The starting design is a nanobody modelled against a septum formation-related domain-containing protein from Microcella.

Target sequence: MPSDAPVRDDEGQIVEPNEQTDAFALEVGDCLDDATAEGAVTTVPTVPCAEPHDSEVYAAFTLNESAYPGERGLQGKAQVLCLPAFEEFVGEPYLDSRLDFAFYYPTEASWAAGDREVLCVAFDPEGPVSGSLRGVTD

Starting nanobody: DVQLVESGGGLVQPGGSLRLSCAASESIANFYSMAWYRQGPGEQRELVAVILSVDFSLYADSVKGRFTISRDNAKNMVYLLMSNLRPEDTAVYYCNRYNGEPWGQGTQVTVSS

Residues are numbered sequentially along each chain, not by an antibody scheme. The binder's CDR2 lies against target helix residues Q79, L83, Y94 and L95, and its framework residue L47 also meets L95. CDR1 reaches the target strand from D100 to F103, while CDR3 hydrogen-bonds to the target backbone at Y94, S97 and R98.

All structures and effects here are a model's predictions, plausible but untested by experiment. Each candidate makes swaps in the incumbent, the best binder so far.

## Candidate 1

Binder F56 rests on target Q79 and L83, and binder L58 on target L83, Y94 and L95. What does F56R+L58R do?

Result: Predicted affinity falls sharply, and no reliable pose emerges. Two positive charges probably suit this largely hydrophobic patch poorly.

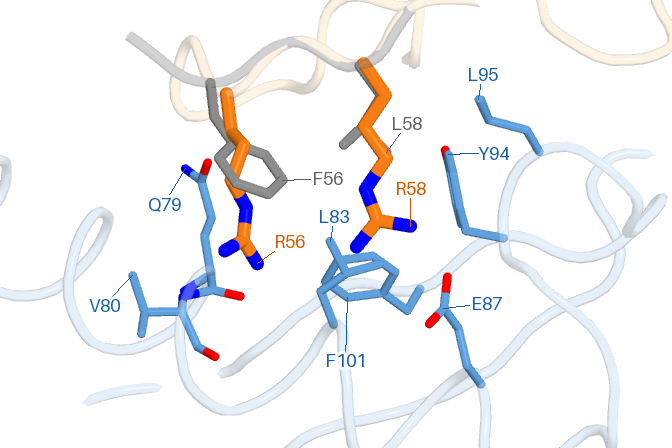
F56R+L58R overlaid on the earlier pose, with old side chains gray, new ones orange, and target residues including Q79, L83, Y94 and L95 blue. Only one of the repeated predictions is pictured each time, with dashes for its possible hydrogen bonds; the text counts only contacts that most of the models share.

## Candidate 2

What if L58W alone replaces the leucine facing target L83, Y94 and L95?

Result: The candidate is predicted to bind much worse and cannot be placed reliably. Tryptophan is hydrophobic but may be too bulky here.

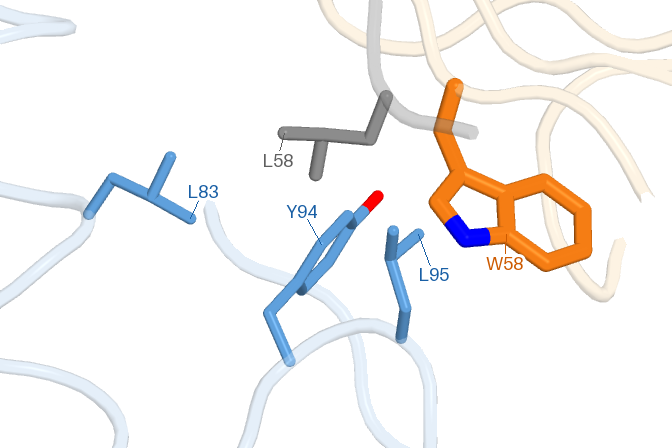
L58W beside target L83, Y94 and L95.

## Candidate 3

Binder Y98 lies against target Y94 and D100 and hydrogen-bonds to the backbone of Y94 and S97. How does Y98G fare?

Result: Predicted affinity falls, leaving the pose uncertain. Glycine has no side chain to supply those contacts, a likely cause.

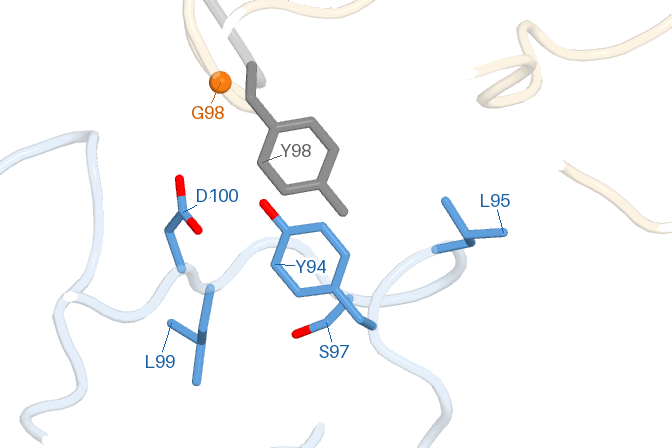
Y98G near target Y94, S97 and D100.

## Candidate 4

Binder Y32 contacts target E38, A102 and F103, while binder S33 hydrogen-bonds to target D100. What follows from Y32W+S33P?

Result: Predicted affinity drops steeply, with no dependable pose. Proline removes a hydroxyl and constrains the loop, though the larger ring could also be responsible.

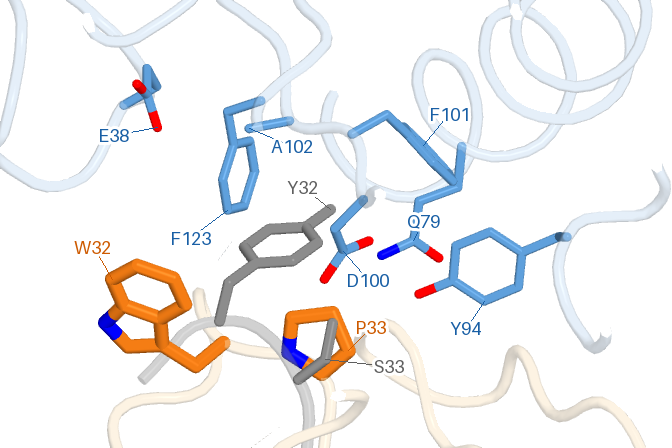
Y32W+S33P near target E38, D100 and A102.

## Candidate 5

S33V+L58M changes the serine bonded to target D100 and the leucine on target L83, Y94 and L95. What happens?

Result: Predicted binding is much worse, and the placement is unresolved. Valine cannot keep serine's hydrogen bond, but its effect is not separated from methionine's.

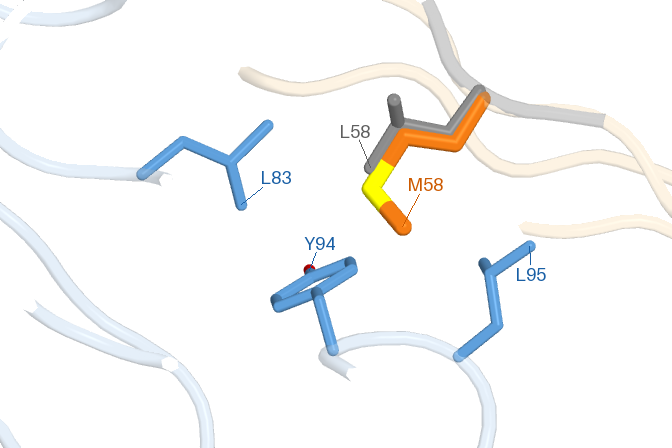
L58M overlaid on the earlier pose, beside target L83, Y94 and L95.

## Candidate 6

Binder V50 sits against target Y94, and binder Y59 only grazes target L95. How does V50F+Y59V compare?

Result: It is predicted to bind far worse, without a trustworthy pose. Phenylalanine may crowd the interface, or losing the tyrosine may disturb the nanobody itself.

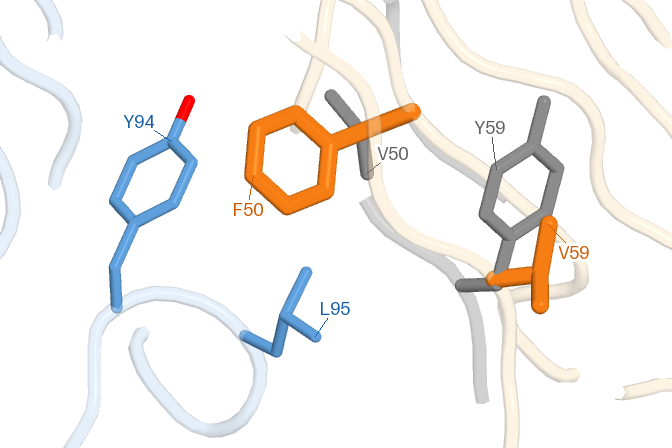
V50F+Y59V with target Y94 and L95.

## Candidate 7

Binder V50 and Y98 both touch target Y94, and Y98 also bonds to the target backbone. What does V50P+Y98L do?

Result: Predicted affinity falls, and the pose is unclear. Leucine's side chain cannot hydrogen-bond and proline may distort the binder's strand, so either could contribute.

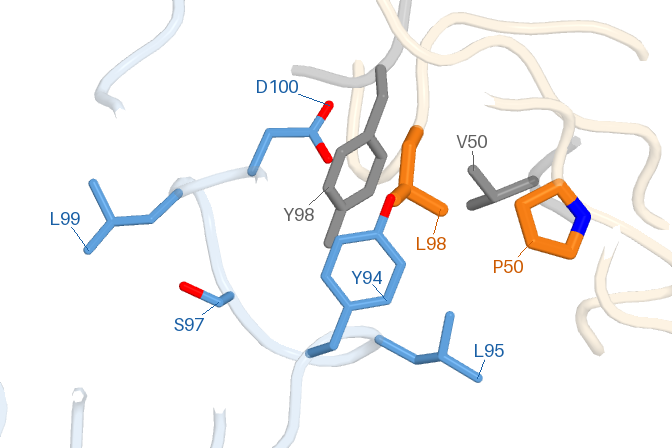
V50P+Y98L near target Y94, S97 and D100.

## Candidate 8

Binder D55 only just reaches target R72. Does lengthening it with D55E matter?

Result: Predicted affinity is essentially unchanged, so the swap is not kept. E55 forms a salt bridge with target R72, while other contacts come and go. Competition from water may limit that bridge's value.

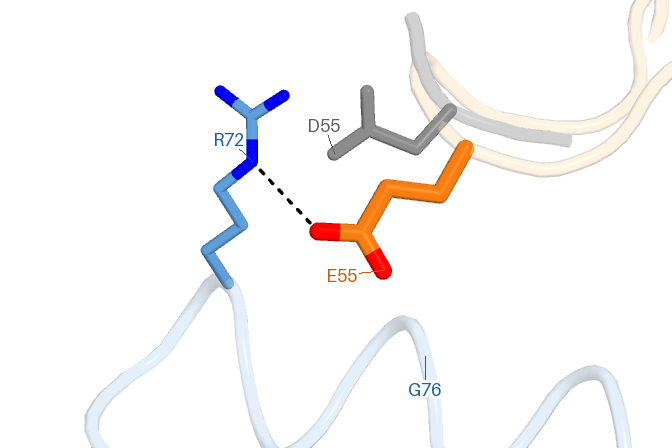
D55E beside target R72 and G76.

## Candidate 9

What happens when Y32D replaces the ring lying against target E38, A102 and F103?

Result: The design is predicted to bind worse and has no reliable placement. Aspartate may be repelled by target E38 and D100.

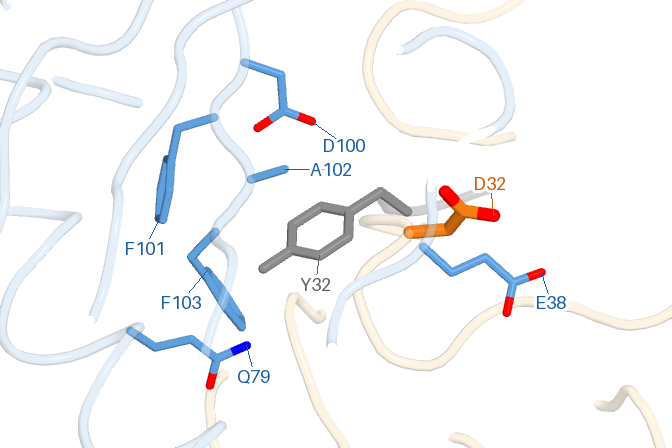
Y32D near target E38, D100, A102 and F103.

## Candidate 10

Y32R+L58N alters that same tyrosine and the leucine on target L83, Y94 and L95. How does it fare?

Result: Predicted affinity falls, with the pose in doubt. Polar asparagine probably matches the hydrophobic patch poorly, although arginine's share is unknown.

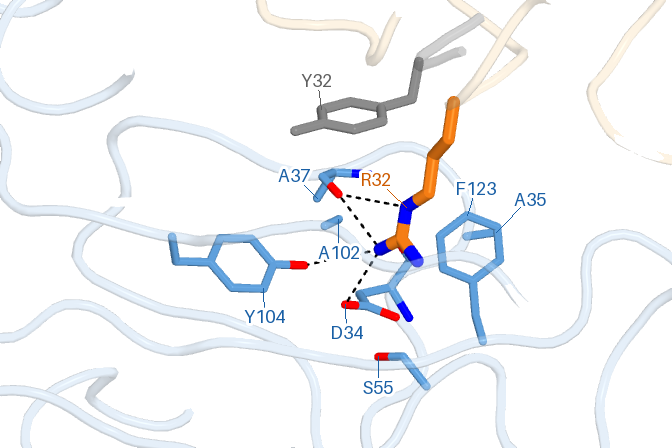
Y32R with target residues including D34, A102, Y104 and F123.

## Candidate 11

With the same two sets of contacts at stake, what does Y32M+L58F do?

Result: Predicted affinity holds about level, and the starting design remains the incumbent. Binder F58 keeps leucine's partners, while M32 makes no lasting contact. Binder V54 gains contacts with target G76 and Q79, perhaps offsetting losses elsewhere.

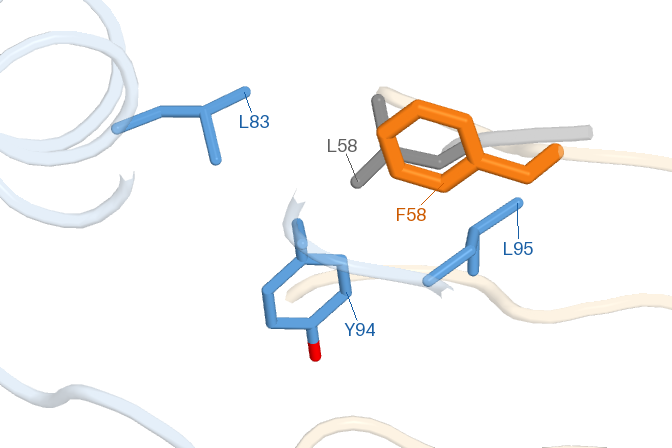
L58F beside target L83, Y94 and L95.

## Candidate 12

Binder L52 leans on target F101, and binder Y98 engages target Y94, S97 and D100. What follows from L52D+Y98A?

Result: Predicted affinity falls a long way, and no pose is convincing. A charge beside an aromatic ring and the loss of tyrosine's hydrogen bonds are both plausible causes.

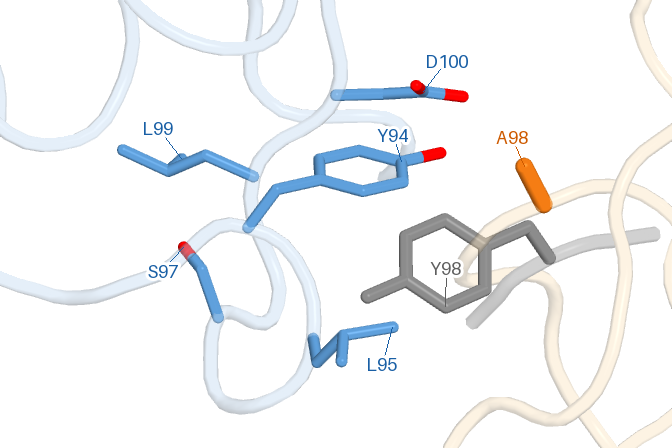
Y98A near target Y94, S97 and D100.

## Candidate 13

Binder S53 hydrogen-bonds to target Q79, and binder F56 rests on target Q79 and L83. What does S53L+F56S do?

Result: Predicted affinity rises, making this the incumbent. L53 nestles against target Q75 and F103, and its backbone bonds to target R72 and Q79. S56 scarcely meets Q79, while binder Y32 gains a hydrogen bond to the target's F103 backbone. The new packing may outweigh the lost ring, though neither swap is tested alone here.

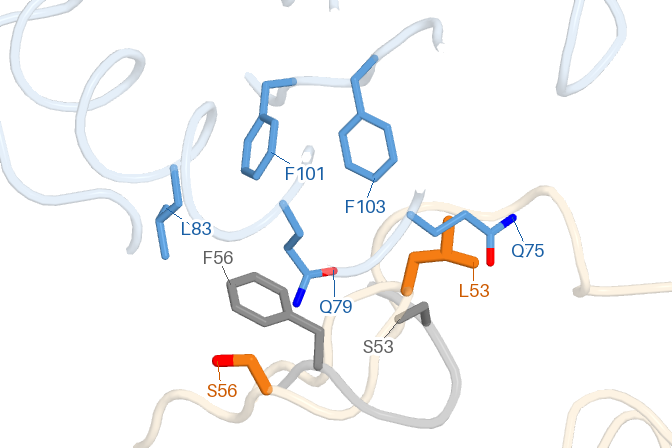
S53L+F56S near target Q75, Q79, L83 and F103.

## Candidate 14

Binder S56 now just brushes target Q79. How does S56M compare?

Result: It is predicted to bind better and is carried forward. M56 only grazes target Q79 and L83, so the contacts do not readily explain the gain.

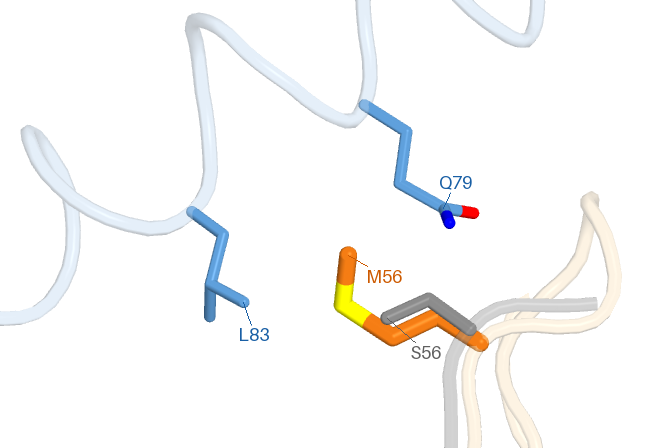
S56M beside target Q79 and L83.

## Candidate 15

Binder L53 touches target Q75 and F103 and bonds through its backbone to target R72 and Q79. What does L53T do?

Result: Predicted affinity falls sharply. T53 holds no stable contact, and binder Y32 loses its hold on target A102 and F103. Leucine's hydrophobic reach seems to support the neighbouring loop's contacts as well as its own.

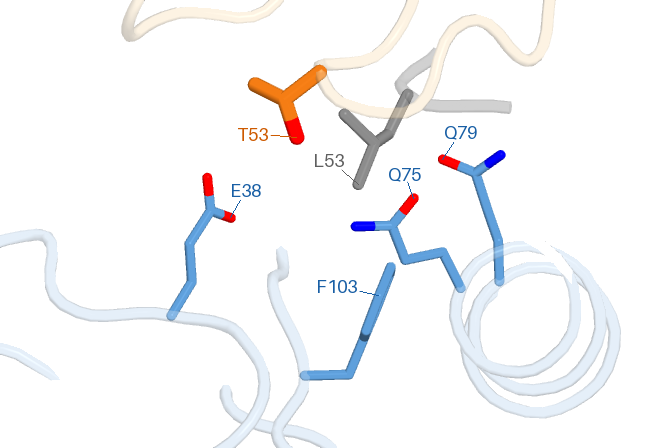
L53T near target Q75, Q79 and F103.

## Candidate 16

In the incumbent, V50 rests on target L95. What happens with V50R?

Result: The candidate is predicted to bind worse. R50 contacts target Y94 and forms a salt bridge with target D100, but binder S33 loses its bond to D100 and binder Y98 loses its contacts with Y94. Arginine apparently displaces more than it adds.

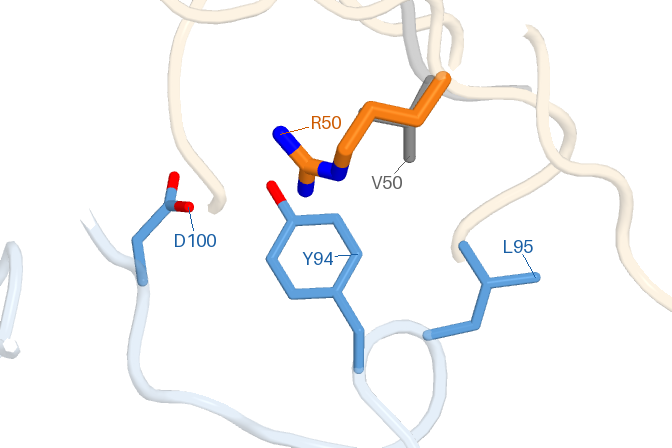
V50R with target Y94, L95 and D100.

## Candidate 17

V50I+L53F enlarges the valine on target L95 and the leucine on target Q75 and F103. How does it fare?

Result: Predicted binding is far worse, with no reliable arrangement. Crowding at either site could be the reason.

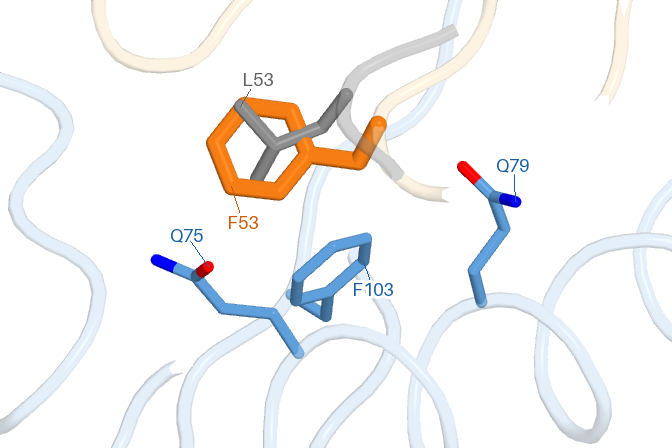
L53F beside target Q75, Q79 and F103.

## Candidate 18

Binder Y98 now bonds to the target backbone at Y94, L95 and S97, and lies against Y94, L95 and D100. What does Y98K do?

Result: Predicted affinity rises, and the swap is kept. K98 bonds to the target backbone at Y94, S97 and L99 while still touching Y94 and D100. Its flexible, positively charged side chain probably suits these carbonyls and the nearby acid. Binder E101 also no longer sits near target E126, which may ease repulsion.

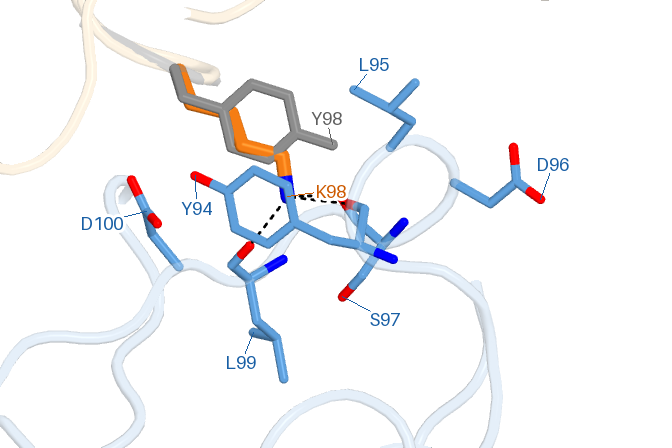
Y98K near target Y94, S97, L99 and D100.

## What this target wants

The best design carries S53L+F56M+Y98K and is predicted to bind far better than the start.

Final nanobody: DVQLVESGGGLVQPGGSLRLSCAASESIANFYSMAWYRQGPGEQRELVAVILLVDMSLYADSVKGRFTISRDNAKNMVYLLMSNLRPEDTAVYYCNRKNGEPWGQGTQVTVSS

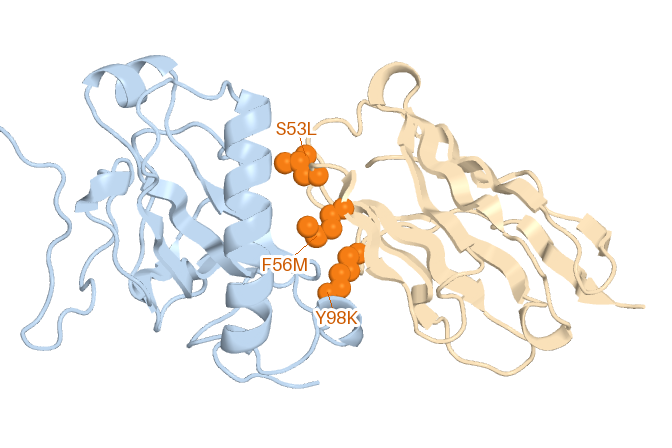
The final complex, with the target pale blue, the binder pale orange and the side chains changed by S53L+F56M+Y98K as orange spheres.

The predictions favor leucine at binder position 53, against target Q75 and F103, and lysine at 98, donating hydrogen bonds to the target backbone beside D100. At binder position 56 they prefer methionine to serine, for unclear reasons.

Around target Y94 and L95, they favor moderately sized hydrophobic side chains: binder L47, V50, L52 and L58. Binder Y32 and S33 hold the target strand through packing and hydrogen bonds, although Y32 is replaceable in one paired swap. Binder V54, D55 and N99 complete the modelled interface, with acidic D55 paired to target R72.

The clearest binder choices to avoid are tryptophan at 58, threonine at 53, aspartate at 32, glycine at 98 and arginine at 50. Paired swaps also caution, less directly, against prolines, extra bulk at 50 or 53, and polar or charged groups on the hydrophobic patch. A new salt bridge does not by itself ensure higher predicted affinity, especially when it displaces existing contacts.